# Substitutions in a minibinder against BTB domain containing 19

The target is BTB domain containing 19, represented by a sequence that may cover just one domain of the protein. Its binding site is a largely helical surface near the start of that sequence, with hydrophobic side chains bordered by polar and charged ones.

Target sequence: QAAVTYGQADLQQHCLAFIESCTAVRTRGFHELSDTVLARVLRSDRLAVDELDLVQAVREWAHVSSAVLGRPVPEVAALPVRELRLPLLAPSELATLESHNQRDLLIPVESIAAAWRSHALRRGSGVPPQLCRPRRGTRPRDHHRHLDPHAK

Starting minibinder, 78 residues: HFSEEEKIEATVAFYLLGFEALMLMEAYREKLKNSEVAKNIVKTIANMFKKGAKNFSSEEVRSIFKEIFSALREDIAN

Modelled complex:
């Protein structure tokens, strides 16, 4: 029976593996994800998408969800934005994000502040360690060497 | 006849909606552990993998999953 049956856990992993290998984060289906499932996808180190592109994808998702649910962008985005790995962004990218964030308040100010502290202290202090780990699709930035304690 | 873009959209929709449904069933695992409806849904999703998502339009995929979510929510509510 186990040799013949494709179990629920195996199907979950199969779906997640496809999503992780796909760069089509701006598809119609992506915008239809629940906040909980989007957050689960964003926890994956294996996503083949750079963090800057993930920020934009989550912003688009949040504006669609906001319009559909009639709730403000910061409210609908609260769960997924916790999973965005802002310390991976270069300082110039973080500055641009901060400027854009003034318009929709997508990302809590304290999360942006924590990423700036990480740059200033040249290490991942003050943020959960998973937010400092590159993903499969993370394009390299010079400061990433300071986020990994084993890097030389 | 489906364009290459429509086949990609249908495939992506299938994997995303499939993941949504499976995650919902996992969230309610204890309530659904003896559910014949939940077992049939797992088989339906597995059979769609076997046929390949490219054999469905995006609208067909969404219609199938609309029925799946309706059945799951009804079973969870009982």
């Amino acid at each position: 029976q186990a040799a013949v049956t494709y179990g629920q856990a195996d199907l979950q992993q199969h779906c997640l593996a496809f999503i992780e290998s796909c760069t089509a984060v701006r598809t119609r289906g992506f915008h239809e994800l629940s906040d909980t499932v989007l957050a689960r996808v964003l926890r994956s180190d294996r996503l083949a998408v750079d963090e800057l592109d993930l920020v934009q994808a989550v912003r688009e998702w949040a504006h669609v969800s906001s319009a559909v649910l009639g709730r403000p962008v910061p409210e609908v985005a609260a769960l997924p934005v916790r999973e965005l790995r802002l310390p991976l962004l270069a300082p110039s990218e973080l500055a641009t994000l901060e400027s854009h964030n003034q318009r929709d308040l997508l990302i809590p100010v304290e999360s942006i502040a924590a990423a700036w502290r990480s740059h200033a202290l040249r290490r991942g202090s003050g943020v959960p360690p998973q937010l400092c780990r590159p993903r499969r699709g993370t394009r390299p930035r010079d400061h990433h060497r300071h986020l990994d304690p084993h890097a030389k | 006849h489906f364009s290459e873009e429509e086949k990609i959209e249908a495939t992506v929709a299938f994997y995303l909606l499939g993941f949504e449904a499976l995650m919902l069933m996992e969230a309610y695992r204890e309530k659904l552990k003896n559910s014949e409806v939940a077992k049939n849904i797992v088989k339906t999703i597995a059979n769609m993998f076997k046929k390949g998502a490219k054999n469905f339009s995006s609208e067909e995929v969404r219609s199938i999953f609309k029925e799946i979510f309706s059945a799951l929510r009804e079973d969870i509510a009982n």

The binder's first helix supplies most of the contacts, including those with target Cys15, Phe18, Ile19 and Val37. Its second helix lies against target Leu11, and its third approaches target Arg28 and Glu32.

All structures and binding effects here are computed, and would need testing by experiment. Each variant is built from and compared with the reference, the best design so far, which is initially the starting minibinder.

## M23H

M23H is predicted to leave binding about the same. In the first helix, histidine touches target Val37 and Arg40 as methionine does, suggesting some tolerance at this position. Nearby, binder Met25 gains contact with target Gln8, while binder Leu22 loses its backbone hydrogen bond to that residue. The reference keeps Met23.

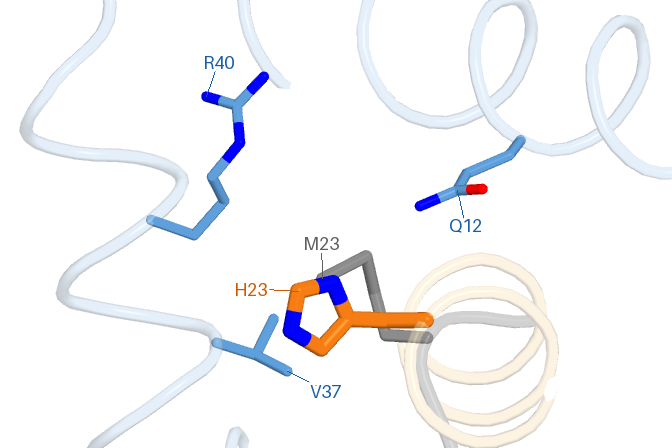
M23H, with the old side chain in gray, the new one in orange, and target Gln12, Val37 and Arg40 in blue. Dashes in these pictures mark polar contacts in a single prediction; the text counts only contacts that most of the models share.

## E9Y/F19M/E20I

Together, E9Y/F19M/E20I are predicted to impair binding severely. In the reference, binder Glu9 only grazes target Arg28, binder Phe19 fills a largely hydrophobic pocket, and binder Glu20 hydrogen-bonds to target Ser34. The variant cannot be placed reliably, so its contacts are unknown. Losing the aromatic ring or the hydrogen-bonding carboxylate could be costly, but these effects cannot be separated.

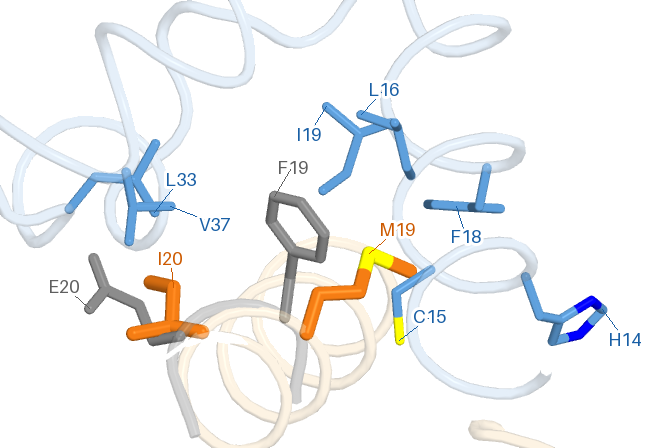
F19M and E20I laid onto the reference pose, with target residues including Cys15, Ile19, Leu33 and Val37.

## F19D

F19D on its own is predicted to impair binding greatly. Binder Phe19 nestles among target Gln12, Cys15, Leu16, Ile19, Val37, Arg40 and Val41, whereas the aspartate variant has no dependable bound structure. A short, charged side chain would probably leave this pocket underfilled and pay a penalty for shedding water.

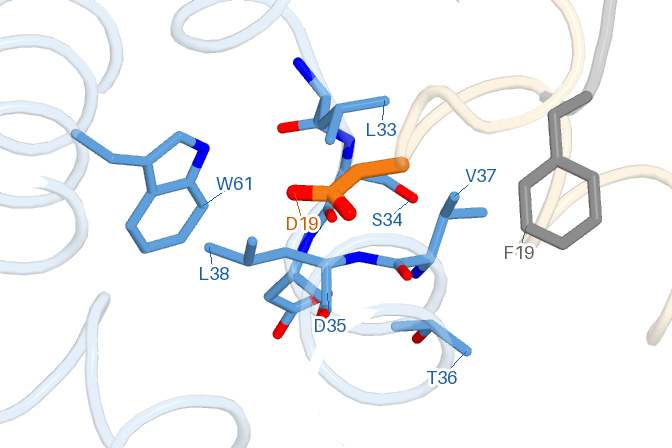
F19D laid onto the reference pose, with target residues including Leu33, Ser34, Val37 and Trp61.

## Y15E

Y15E is also predicted to impair binding sharply. Binder Tyr15, in the first helix, rests against target Cys15 and Phe18, and glutamate retains only the Phe18 contact. A carboxylate is likely a poor replacement for a broad ring on this nonpolar surface.

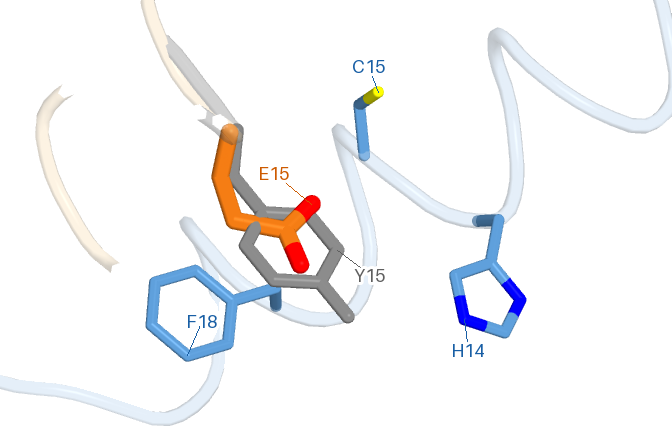
Y15E beside target His14, Cys15 and Phe18.

## M23I

With M23I, predicted binding is essentially unchanged. The branched isoleucine stays on target Val37 and trades contact with target Arg40 for Gln12. Binder position 23 appears to accept several shapes, and the reference stays as it is.

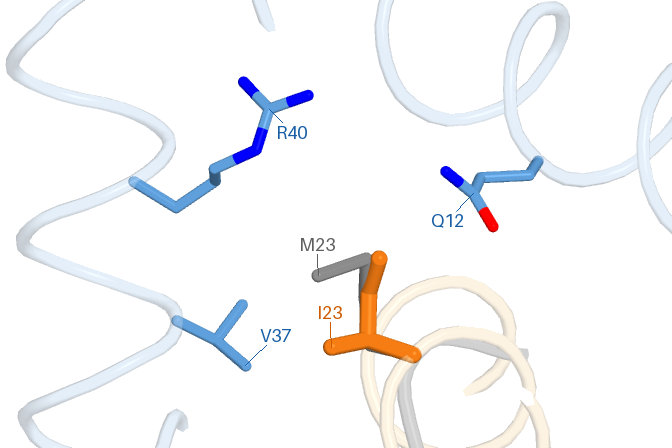
M23I near target Gln12, Val37 and Arg40.

## Y15F/F19M/E20D

The combination Y15F/F19M/E20D is predicted to impair binding severely, and it yields no trustworthy model of the complex. Each substitution looks conservative, yet together they remove a hydroxyl at binder position 15, take the ring out of the pocket at 19, and shorten the side chain that reaches target Ser34. None can be blamed individually.

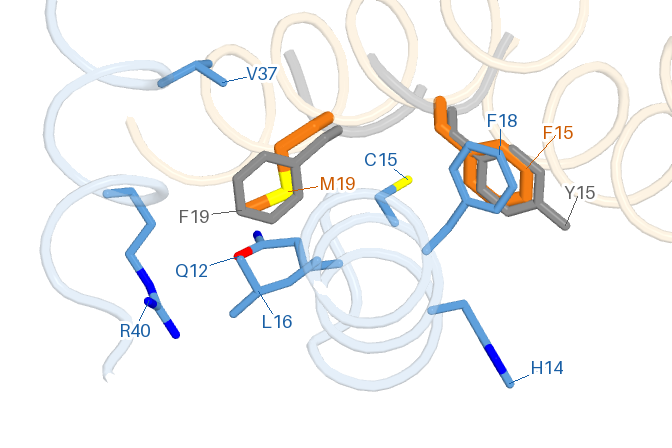
F19M and Y15F among target residues including Cys15, Leu16, Phe18 and Val37.

## F19H

F19H is predicted to impair binding by a wide margin. The extensive contacts of binder Phe19 give way to an uncertain binding arrangement. Histidine is aromatic but smaller and more polar, which suggests that the pocket needs hydrophobic bulk as well as a ring.

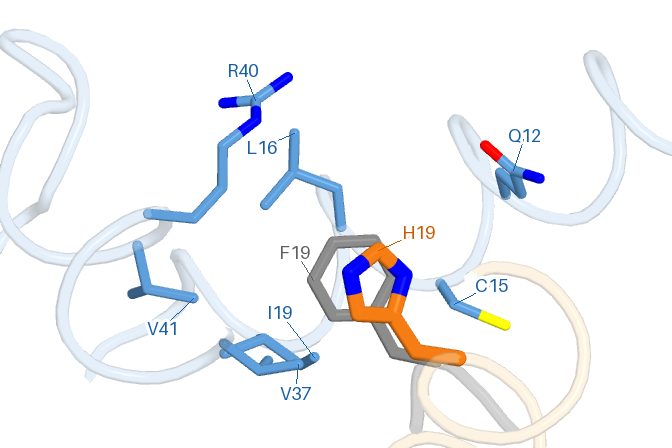
F19H with target residues including Leu16, Ile19, Val37 and Val41.

## E26R

The charge reversal E26R is predicted to impair binding. At this first-helix position, glutamate and arginine both merely brush target Gln8 and Gln12. Elsewhere, binder Glu59 loses its salt bridge to target Arg28, but the local contacts offer no clear explanation.

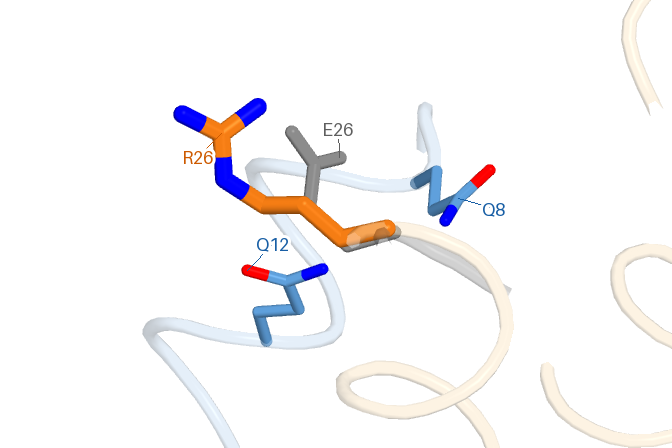
E26R near target Gln8 and Gln12.

## Y15T

Y15T is predicted to impair binding heavily. Threonine still touches target Cys15 and Phe18, and binder Ala46 gains contact with target Tyr6, so the contact partners alone do not explain the loss. Taken with Y15E, the result suggests that the area covered by the tyrosine ring matters. The starting design remains the reference.

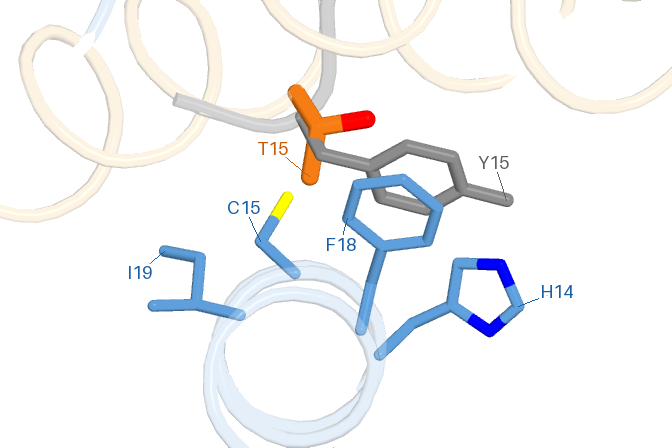
Y15T beside target His14, Cys15, Phe18 and Ile19.

## V12A

V12A is predicted to improve binding, and this variant becomes the reference. In the first helix, alanine keeps valine's contacts with target Phe18 and Thr27 but gives up target Ala24. Binder Glu9 now settles against target Thr27 and Arg28, while Arg28 loses its salt bridge with binder Glu59 and its packing with binder Arg62. The smaller side chain may let the helix seat more comfortably.

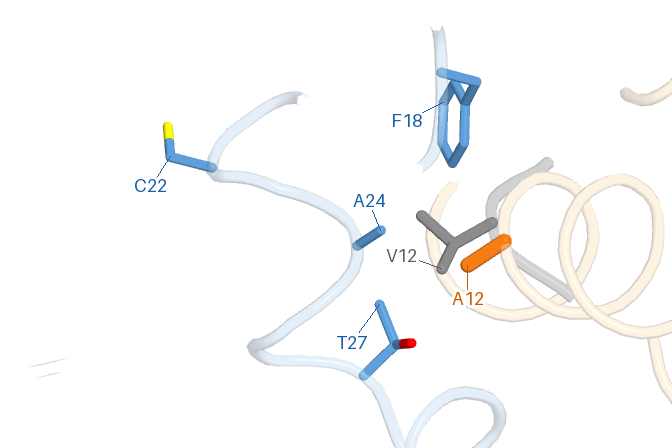
V12A with target Phe18, Cys22, Ala24 and Thr27.

## A12D/E20Y/A46Q

A12D/E20Y/A46Q is predicted to impair binding drastically, leaving no reliable placement from which to read contacts. In the reference, binder Ala12 faces target Phe18 and Thr27, binder Glu20 bonds to target Ser34, and binder Ala46 meets target Leu11. A buried charge, lost hydrogen bonds and crowding are all plausible causes.

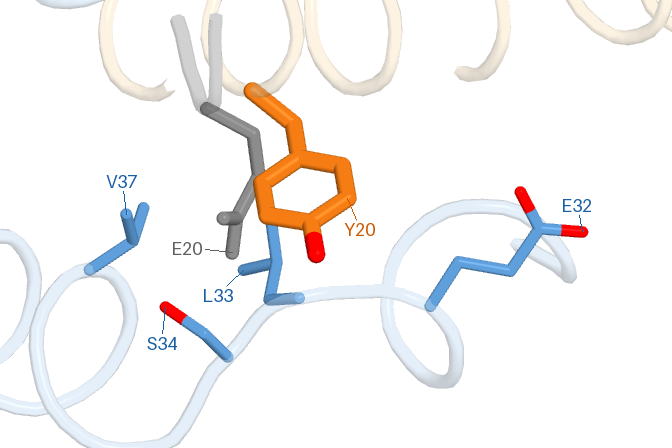
E20Y near target Glu32, Leu33, Ser34 and Val37.

## L16S

L16S is predicted to impair binding. Binder Leu16, in the first helix, contacts target Ile19, Gly29, Phe30 and Leu33. Serine keeps the Leu33 contact and forms a hydrogen bond to the Gly29 backbone. That bond apparently does not repay the lost hydrophobic packing, so leucine stays.

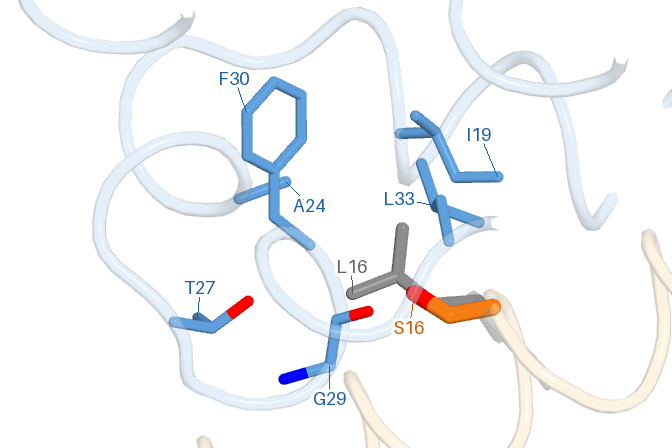
L16S among target residues including Ile19, Gly29, Phe30 and Leu33.

## S58E

S58E is predicted to improve binding and joins V12A in the reference. Binder Ser58, in the third helix, has no consistent contact with the target, whereas glutamate forms a salt bridge with target Arg28. The benefit may come from a longer polar side chain reaching the arginine, though this comparison cannot separate reach from charge.

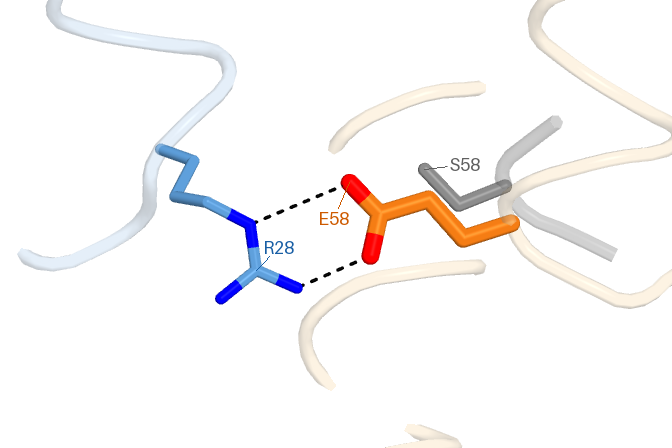
S58E with target Arg28.

## R29G

R29G makes little difference to predicted binding. Neither arginine nor glycine at this first-helix position engages the target steadily, which probably accounts for the tolerance. The substitution is not carried forward.

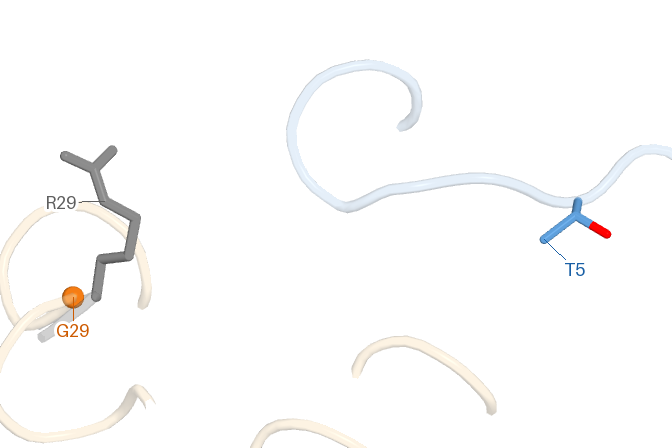
R29G with target Thr5.

## L22M

Predicted binding holds about level with L22M. Methionine preserves this first-helix position's contacts with target Leu11 and Gln12, and adds packing and a backbone hydrogen bond to target Gln8. Binder Met23 gains contact with target Arg40, while binder Glu20 loses packing against target Ser34. These shifts seem to bring no net benefit, and the reference keeps Leu22.

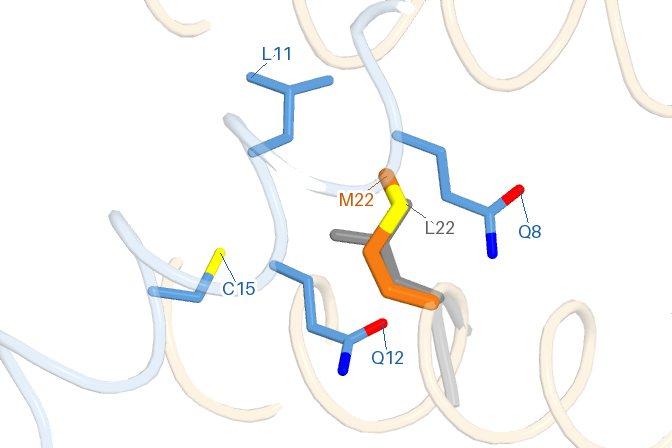
L22M beside target Gln8, Leu11, Gln12 and Cys15.

## T11K/F49E/K54E

T11K/F49E/K54E is predicted to improve binding, and all three substitutions enter the reference. In the binder's second helix, Phe49 lies against target Leu11, His14 and Cys15. Glutamate retains only His14 but hydrogen-bonds to it. Binder Lys11 touches target Phe18 as threonine does, and binder loop position 54 makes no lasting contact either way. Target Gln8 also gains a hydrogen bond from the backbone of binder Leu22 and contact with binder Met25.

A polar partner may suit target His14, but no variant isolates F49E, so the credit belongs to the set.

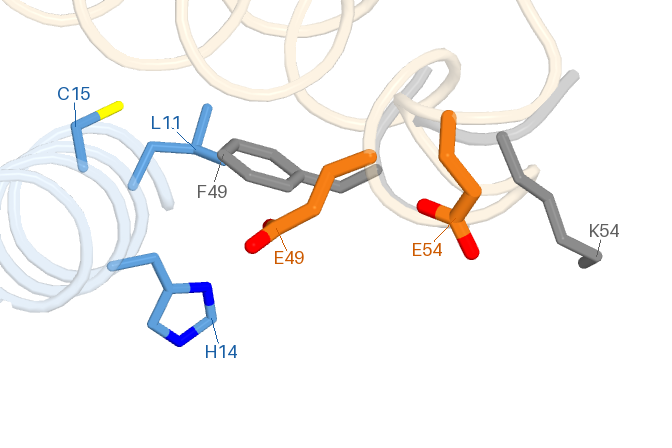
F49E and K54E with target Leu11, His14 and Cys15.

## E58Q

E58Q is predicted to have no appreciable effect on binding. Glutamine gives up the salt bridge and only skims target Arg28, which also loses its packing with binder Glu9. The salt bridge therefore seems not to be the whole reason for the S58E gain. The reference retains Glu58.

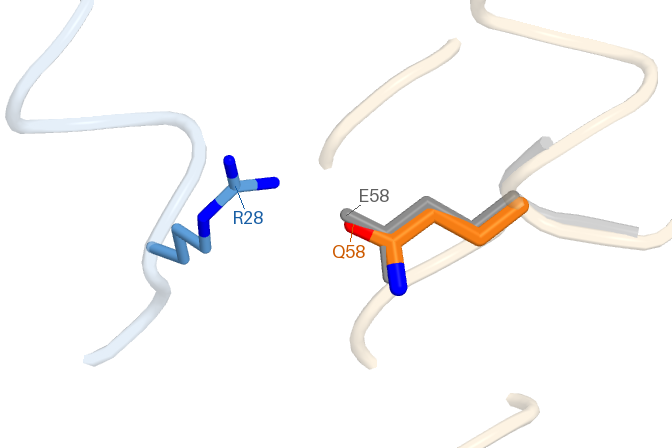
E58Q with target Arg28.

## The resulting design

The best design overall carries T11K/V12A/F49E/K54E/S58E. It is predicted to bind far better than the starting minibinder, and its interface is modelled with confidence.

Final sequence: HFSEEEKIEAKAAFYLLGFEALMLMEAYREKLKNSEVAKNIVKTIANMEKKGAENFSEEEVRSIFKEIFSALREDIAN

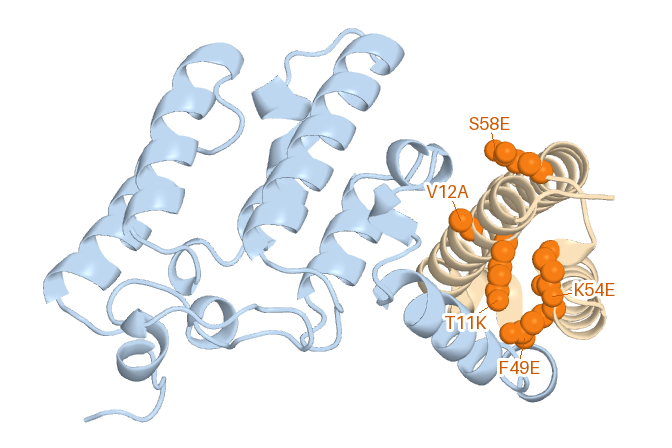
The final complex, with the target in pale blue, the binder in pale orange, and side chains that differ from the start as orange spheres.

## What this target wants from a binder

The predictions favor a hydrophobic face on the binder's first helix: Phe19 in the pocket around target Ile19 and Val37, Tyr15 over target Cys15 and Phe18, and Leu16 against target Ile19 and Leu33. Beside them, binder position 12 does better with a small alanine than with valine. Binder Glu20 supplies hydrogen bonds to target Ser34 and seems worth keeping, although it is only ever replaced alongside other residues.

Around this core, the models favor a long polar side chain at binder position 58 near target Arg28, and binder Glu49 facing target His14 when accompanied by binder Lys11 and Glu54. Binder positions 22, 23 and 29 tolerate the replacements tried. The predictions argue against arginine at binder position 26, against serine at 16 and, most strongly, against smaller polar or charged side chains in place of the rings at 15 and 19.